# Editing a minibinder against a DUF882 domain-containing protein

The target is a DUF882 domain-containing protein from Pseudomonadota.

Target sequence: MASNTDRLSKHFTLREMTTTSSGLPNQPASPQVLDNLRSLCSQILEPVRAHYERPVIIHSGYRSPDVNKAVGGSSASQHVKGEAVDFHVSGHSVYDLAIWISNTLDYDQLILENFLPGIPTSGWVHCSFARNNRGQDLTKFKGSKMYHPGIILKPE

Starting binder sequence: RVYRLDELIDEEEAREVLEEFLGEDNQDFIDDFMDTYDTWADEGEIEFFDLLDMFYYYLLRVRYR

A model of the two together, with the target as the first chain:
Amino acid sequence: MASNTDRLSKHFTLREMTTTSSGLPNQPASPQVLDNLRSLCSQILEPVRAHYERPVIIHSGYRSPDVNKAVGGSSASQHVKGEAVDFHVSGHSVYDLAIWISNTLDYDQLILENFLPGIPTSGWVHCSFARNNRGQDLTKFKGSKMYHPGIILKPE
Amino acid sequence: RVYRLDELIDEEEAREVLEEFLGEDNQDFIDDFMDTYDTWADEGEIEFFDLLDMFYYYLLRVRYR
């Protein structure tokens, strides 16, 4: 298996993209998952890092099926394929980050996630990159099961 | 030592802060956390806030979905 210290890109390592609180093994087992992670880094994370010039803090990247189950993730989660990452940028509004991504980058799904209504620095960005990018924007407020279309500060 | 949040610190200073908070018996943990320091830094430096923010989220990562 690839080492957790391997660089995926200039500013991102396999280690930070695979760290998990679950205590379960979380090493990508396939070359395709590794290639997906590299694309995610090059197409999403590196442009963000270059724009903000601050650390991009990874909350969750790749999840093995066992890790995904342990953290309560959907069985269809793109994290299981190495296509999704949850993150924020140190010192910057999560809302503004989501808006910048929505206006600038090509992505599959972009979610302003675990977001407290009206608090731009809360939550995190969930972003995925795949071969058939939907460019889908959603907001999911903390404590709610509902996905709202668009990147919005408050429920309508 | 007292740092401003926007004060630039280097890798040695970052390690000293972590050693003060965690104790020097936690060197393996500190080494693991600091392994990616060069991806965070610009010309070997970060803002003190960045260290705190990254460390806080490193600890939270063990507990969230």

Every structure and binding outcome described here is a computational prediction, not a measurement.

## Design 1: Asp50Leu + Asp53Leu

Two aspartates on binder helix 3 become leucines. In the starting design, the first baseline, Asp50 rests against target Pro55 and hydrogen-bonds to Ser90, while Asp53 meets target Ile57 and hydrogen-bonds to His88 and Ser90.

The design is expected to be a much weaker binder. It cannot be placed reliably on the target. Leucine side chains form no hydrogen bonds, so losing the polar links is a likely cause, though the edits cannot be judged separately.

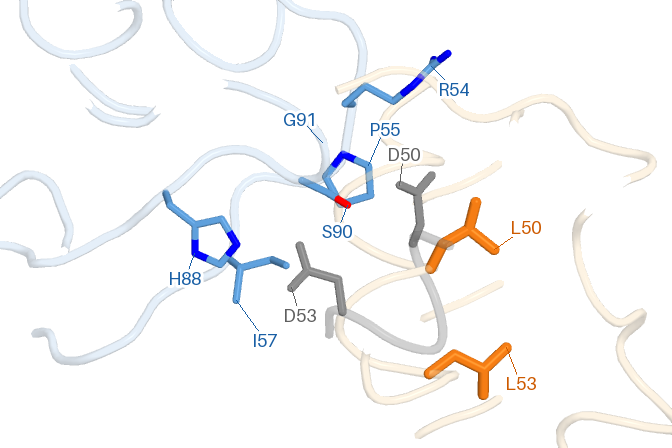
Asp50Leu + Asp53Leu laid onto the baseline pose, with old side chains gray, new ones orange, and target residues including Pro55, Ile57, His88 and Ser90 blue. The close-ups each come from a single predicted structure, whose polar contacts are dashed; a bond that most other predictions lack is treated as absent in the text.

## Design 2: Phe49Leu + Tyr58Phe

Both edits fall on helix 3, where Phe49 lies against target Gly91 and Tyr58 makes no lasting contact with the target.

A weaker binder is expected, and its position on the target is uncertain. Leucine may cover the glycine less well than a flat ring, or the lost tyrosine hydroxyl may matter within the binder.

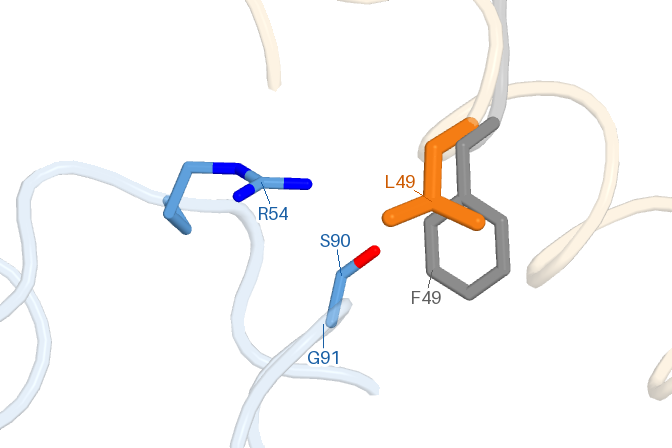
Phe49Leu beside target Arg54, Ser90 and Gly91.

## Design 3: Thr39Val + Met54Ala

Binder Thr39, on helix 2, touches target His11. Met54, on helix 3, lies across target Pro55 and Ile57.

This pair is expected to make a weaker binder. No dependable pose emerges. Alanine is probably too short to cover the nonpolar patch, and valine removes the threonine hydroxyl; either could contribute.

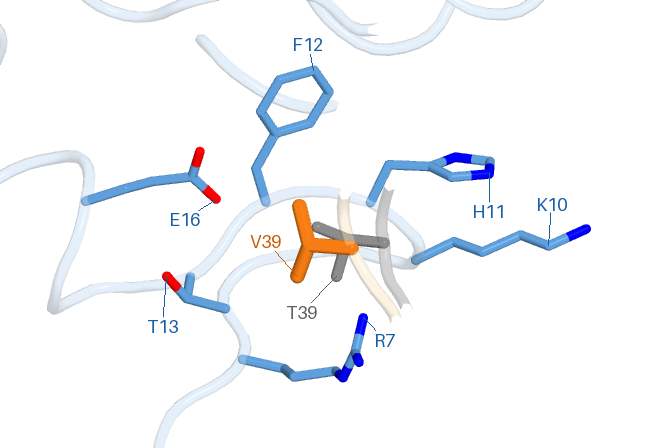
Thr39Val near target His11, Phe12 and Thr13.

## Design 4: Thr39Asp + Asp53Trp

Binder Thr39, next to target His11, gives way to a charged residue. A large aromatic replaces Asp53, which contacts target Ile57, His88 and Ser90.

The expectation is a much weaker binder, with no trustworthy placement. As in design 1, removing the Asp53 hydrogen bonds is a plausible cause, but neither design changes that residue alone.

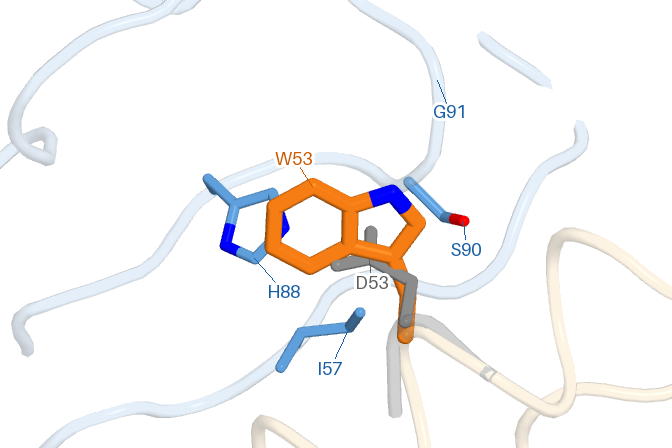
Asp53Trp laid onto the baseline pose, with target Ile57, His88 and Ser90.

## Design 5: Thr39Tyr + Tyr64Leu

Tyrosine replaces binder Thr39 against target His11. Leucine replaces Tyr64, a tail residue that only grazes target Ser21.

The result is expected to be a weaker binder, and its contacts cannot be assigned. Valine, aspartate and tyrosine at position 39 all accompany setbacks, suggesting a preference for a small, neutral, polar residue, although each comes with another edit.

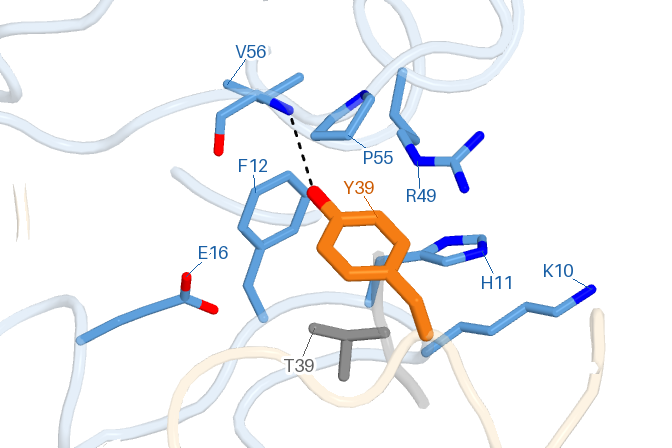
Thr39Tyr among target His11, Glu16, Arg49 and Pro55.

## Design 6: Phe49Val + Arg65Tyr

Binder Phe49 loses the ring that meets target Gly91. The terminal Arg65, in faint contact with target Val71 and Trp124, becomes tyrosine.

Here too a weaker binder is expected, so the starting design remains the baseline. The binding geometry is unresolved. Loss of the ring may matter in this background, as may valine's poor fit to helices or the altered tail.

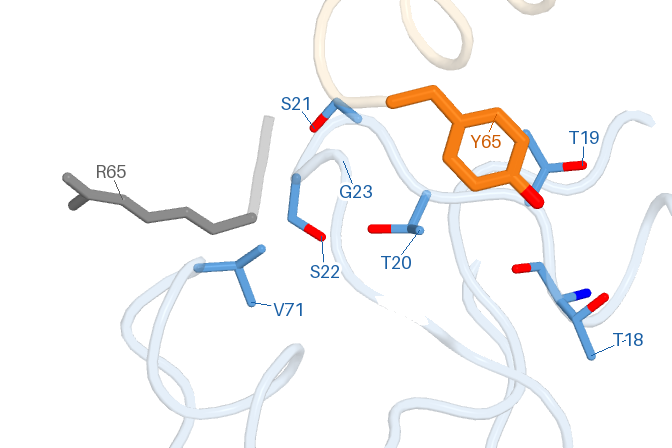
Arg65Tyr laid onto the baseline pose, near target Thr19, Ser21 and Val71.

## Design 7: Asp32Asn + Arg63Gly

Each edit removes a charge at the interface margin. Asp32 on helix 2 brushes target Arg15, and Arg63 in the tail brushes target Ser21.

This design is expected to be a stronger binder and becomes the baseline. Both new residues remain marginal, but binder Arg61 gains hydrogen bonds to the backbone of target Glu16 and Thr19 and settles against Ile58. Glycine may let the end of helix 3 seat better, though Asn32 could also contribute.

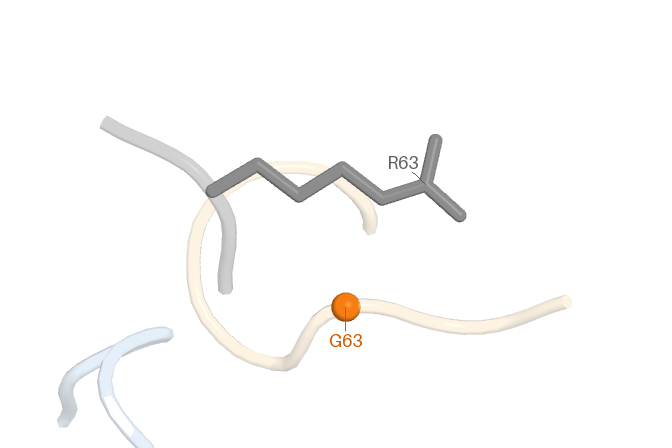
Arg63Gly, with the old binder laid onto the new pose and no target residue close enough to draw.

## Design 8: Met54Leu

Leucine replaces the helix 3 methionine that covers target Pro55 and Ile57.

The edit is expected to give a stronger binder and is carried forward. Leu54 touches the same residues. It probably suits this nonpolar patch because it offers similar bulk with less flexibility to lose on binding.

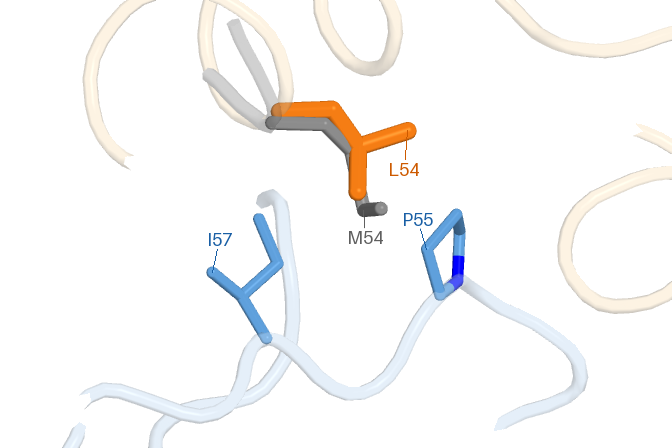
Met54Leu against target Pro55 and Ile57.

## Design 9: Val2Ile

Val2 sits in the binder's N-terminal loop, with no persistent target contact.

Binding is expected to be about as strong as before, and the baseline keeps valine. Ile2 likewise stays off the target, so its extra carbon probably has little to act on.

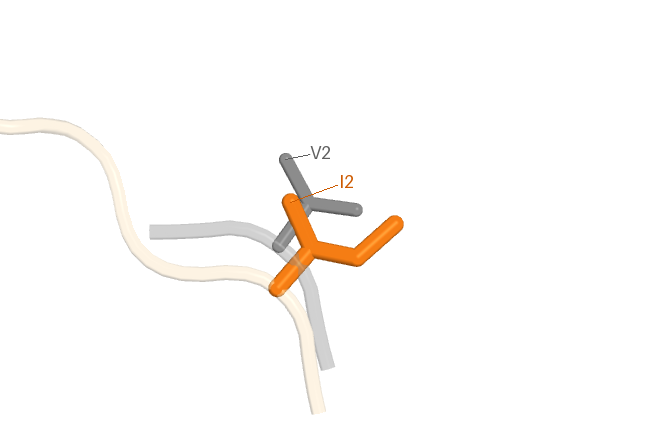
Val2Ile, with no target residue near enough to show.

## Design 10: Asp50Gln + Leu54Trp

In the baseline, binder Asp50 forms a salt bridge with target Arg54, touches Pro55 and hydrogen-bonds to Ser90. Binder Leu54 covers target Pro55 and Ile57.

Together the edits are expected to produce a much weaker binder. No convincing complex is predicted. Glutamine gives up the charge that pairs with Arg54, and tryptophan may be too large for the patch; their shares of the loss are unknown.

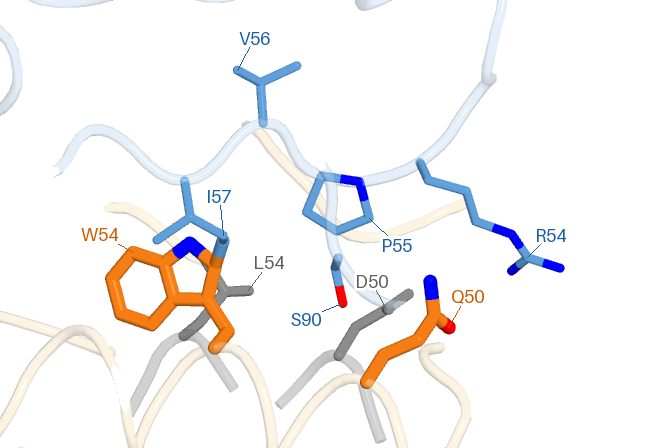
Asp50Gln + Leu54Trp with target Arg54, Pro55, Ile57 and Ser90.

## Design 11: Asp35Glu + Tyr57Val

Asp35 on helix 2 forms a salt bridge with target Arg15. Tyr57 on helix 3 lies against target Ile57, His59 and His88.

A stronger binder is expected, and both edits join the baseline. Glu35 touches Arg15 without the salt bridge, while Val57 keeps Ile57 and His59 but leaves His88.

Elsewhere, binder Thr36 now meets target Glu16, and binder Trp40 hydrogen-bonds to that glutamate. Binder Thr39 trades its backbone hydrogen bond to target Arg49 for a bond to the His11 backbone, and binder Phe49 leaves target Gly91. A small shift that seats helix 2 better may explain the gain, but neither edit can be credited alone.

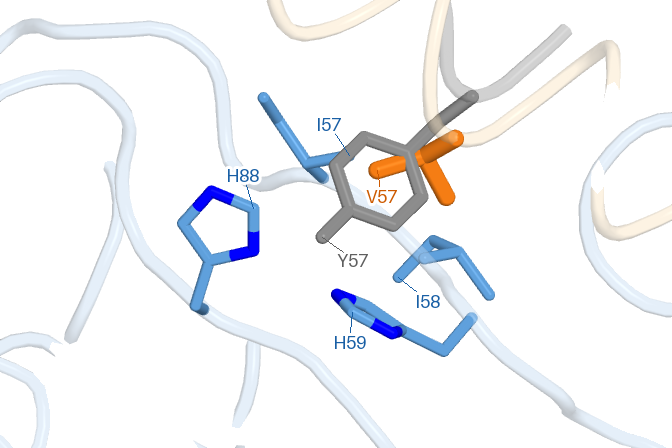
Tyr57Val beside target Ile57, His59 and His88.

## Design 12: Thr36Ile + Trp40Gln

On helix 2, Thr36 touches target Glu16. Binder Trp40 hydrogen-bonds to that glutamate, rests on target Pro55 and bonds through its own backbone to target Arg49.

The design is expected to be a weaker binder. Ile36 still meets Glu16. Gln40 keeps Pro55 and Arg49 but exchanges Glu16 for the backbone of target His11 and Val56. Binder Glu47 loses its salt bridge to target Arg54, Leu54 leaves target Pro55, and Arg61 loses its bond to the target His59 backbone, suggesting a disturbance that spreads beyond helix 2.

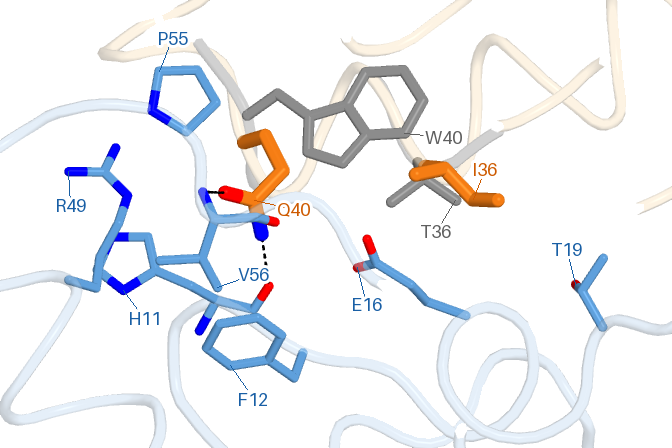
Thr36Ile + Trp40Gln with target His11, Glu16, Arg49, Pro55 and Val56.

## Design 13: Val2Ile + Thr36Ile

Isoleucine replaces both binder Val2, which is off the interface, and Thr36, which lies against target Glu16.

This time a much weaker binder is expected. Ile36 retains the contact, but binder Thr39 loses its hydrogen bond to the target His11 backbone. Since Val2Ile alone is neutral in design 9, the likelier cause is the larger, nonpolar side chain beside Glu16.

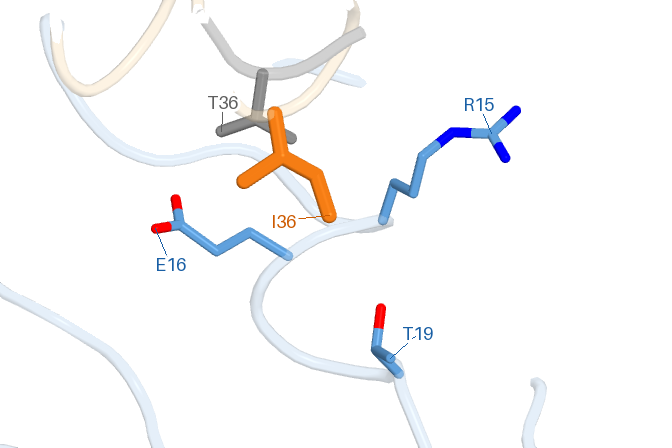
Thr36Ile near target Arg15, Glu16 and Thr19.

## Design 14: Trp40Gln

Glutamine replaces binder Trp40, whose target partners are Glu16, Arg49 and Pro55.

On its own, the edit is expected to make a weaker binder. Gln40 adds hydrogen bonds to target Arg49 and the backbone of His11 and Val56. Target Glu16 now hydrogen-bonds to binder Thr36 and forms a salt bridge with binder Arg61. However, binder Leu54 leaves Pro55, and Arg61 loses its bond to the target His59 backbone. The new polar links apparently do not replace the indole's bulk and its bond to Glu16.

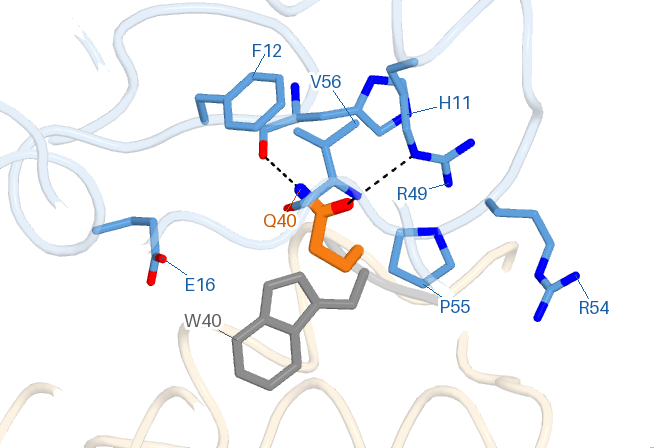
Trp40Gln among target His11, Glu16, Arg49, Pro55 and Val56.

## Design 15: Trp40Gln + Arg65Gln

Binder Trp40, in contact with target Glu16, Arg49 and Pro55, changes along with Arg65, which has no stable target partner in this baseline.

The combination is expected to be a weaker binder. Gln40 bonds to the target His11 and Val56 backbone but not to Arg49, and binder Leu54 again leaves Pro55. Gln65 stays unengaged, so losing tryptophan probably accounts for the result.

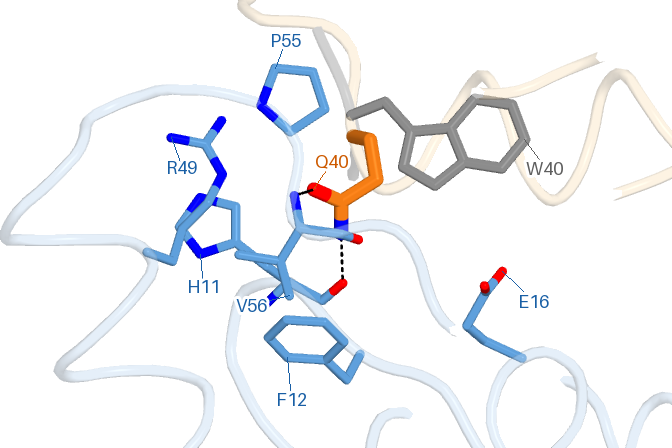
Trp40Gln with target His11, Glu16, Pro55 and Val56.

## Design 16: Phe29Ile

Phe29 lies on binder helix 2 and has no regular contact with the target.

The design is expected to be neither a stronger nor a weaker binder, and the edit is not kept. Ile29 also stays off the target. The backbone hydrogen bond from binder Trp40 to target Arg49 disappears, seemingly at little cost.

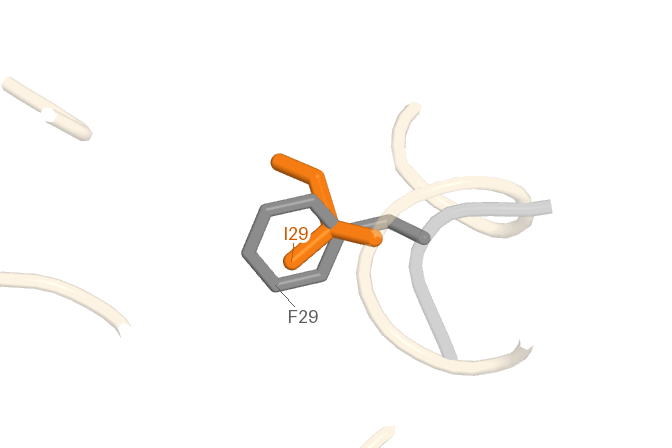
Phe29Ile, with no target residue within drawing range.

## Design 17: Trp40Ala + Arg61Thr

Two large binder side chains shrink. Trp40 contacts target Glu16, Arg49 and Pro55. Arg61, on helix 3, hydrogen-bonds to the backbone of target Glu16, Thr19, Ile58 and His59, and its own backbone pairs with that of Ser21.

The expected result is a much weaker binder. Ala40 keeps Arg49 and Pro55 but loses Glu16. Thr61 touches Thr19 and His59 and makes backbone bonds with target Thr20 and Ser21, but the arginine's side-chain bonds vanish. Binder Thr36 and Leu54 also leave Glu16 and Pro55, respectively. Both replacements probably lack the necessary reach, though their effects are not separated.

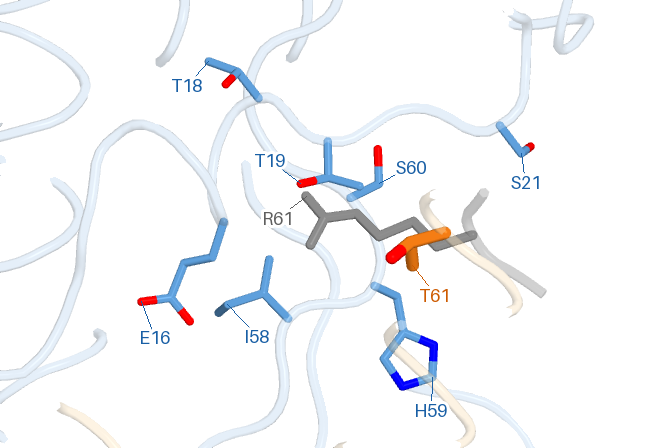
Arg61Thr among target Glu16, Thr19, Ser21, Ile58 and His59.

## Design 18: Trp40Gln + Glu47Ile

Glutamine again replaces binder Trp40 beside target Glu16, Arg49 and Pro55. Isoleucine replaces Glu47, a loop residue that forms a salt bridge with target Arg54.

This binder is expected to be about as strong as the baseline, which stays in place. Gln40 makes the same contacts as in design 14, and Ile47 lies against Arg54. Because Trp40Gln alone is unfavorable, Glu47Ile appears to compensate, perhaps through contact with the arginine's nonpolar stem. It is not tested alongside Trp40.

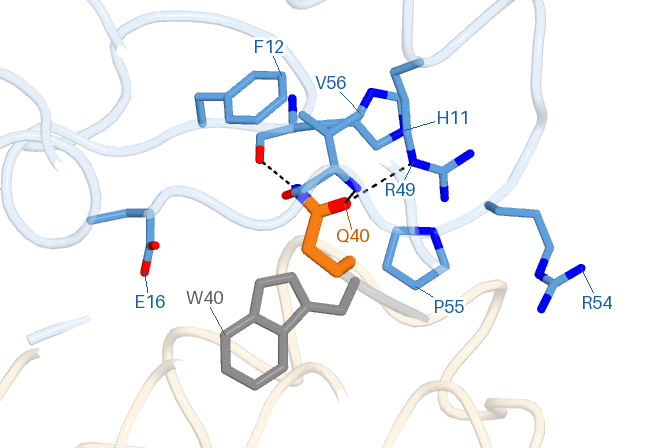
Trp40Gln near target His11, Arg49, Arg54 and Pro55.

## Design 19: Thr36Ile

The only edit is at binder Thr36, the helix 2 residue against target Glu16.

A much weaker binder is expected, and threonine stays. Ile36 still touches Glu16 and binder Arg65 reaches target Ser21, but binder Arg61 loses its bonds to the backbone of target Glu16 and Thr19. Isoleucine may crowd the glutamate while offering it no polar partner. The lost contacts differ among the Ile36 designs, so they give no single explanation. The milder setback in design 12 could mean that a smaller residue at position 40 relieves some crowding.

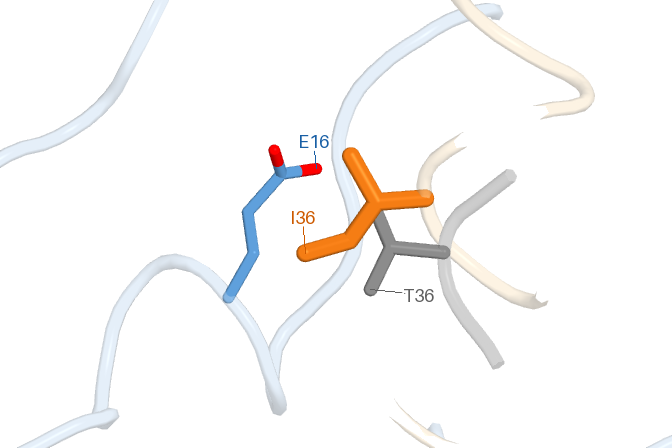
Thr36Ile beside target Glu16.

## The final design

The best overall is design 11, which carries Asp32Asn + Asp35Glu + Met54Leu + Tyr57Val + Arg63Gly. It is expected to be a much stronger binder than the starting design, and its interface is predicted with confidence.

Final sequence: RVYRLDELIDEEEAREVLEEFLGEDNQDFIDNFMETYDTWADEGEIEFFDLLDLFYVYLLRVGYR

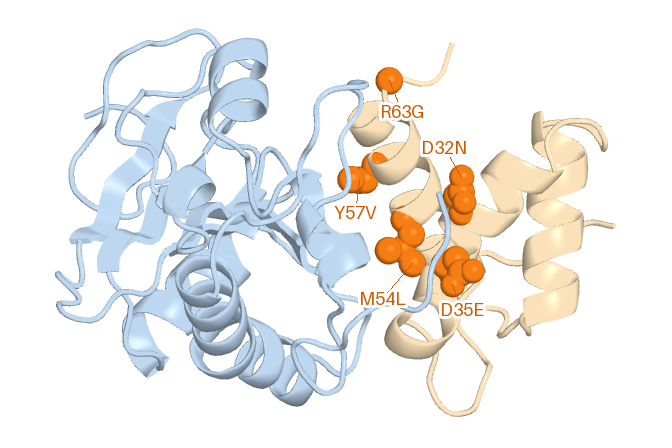
The whole final complex, with the target pale blue, the binder pale orange and side chains that differ from the start as orange spheres.

## What this target wants from a binder

On binder helix 3, the predictions favor moderately sized nonpolar side chains: Leu54 over target Pro55 and Ile57, and Val57 against target Ile57 and His59. Only the leucine's benefit is shown by a single edit. Beside them, the predictions favor acidic residues, with Asp50 engaging target Arg54 and Ser90, and Asp53 engaging target His88. Position 61 appears to need arginine's long reach to hydrogen-bond to the target backbone.

On helix 2, the favored arrangement has small, polar threonines at positions 36 and 39, facing target Glu16 and His11, and Trp40 spanning target Glu16 and Pro55. Binder Asn32 and Glu35 meet target Arg15. In the following loop, Asp42 and Glu47 pair with target Arg49 and Arg54, although isoleucine may also serve at position 47.

The predictions argue most directly against isoleucine at binder position 36 and against replacing Trp40 with glutamine without compensation. Paired edits also caution against removing the acids at 50 and 53, shortening Arg61, replacing Thr39, or making position 54 very small or very large. The nonpolar swaps at positions 2 and 29, away from the interface, bring no predicted gain.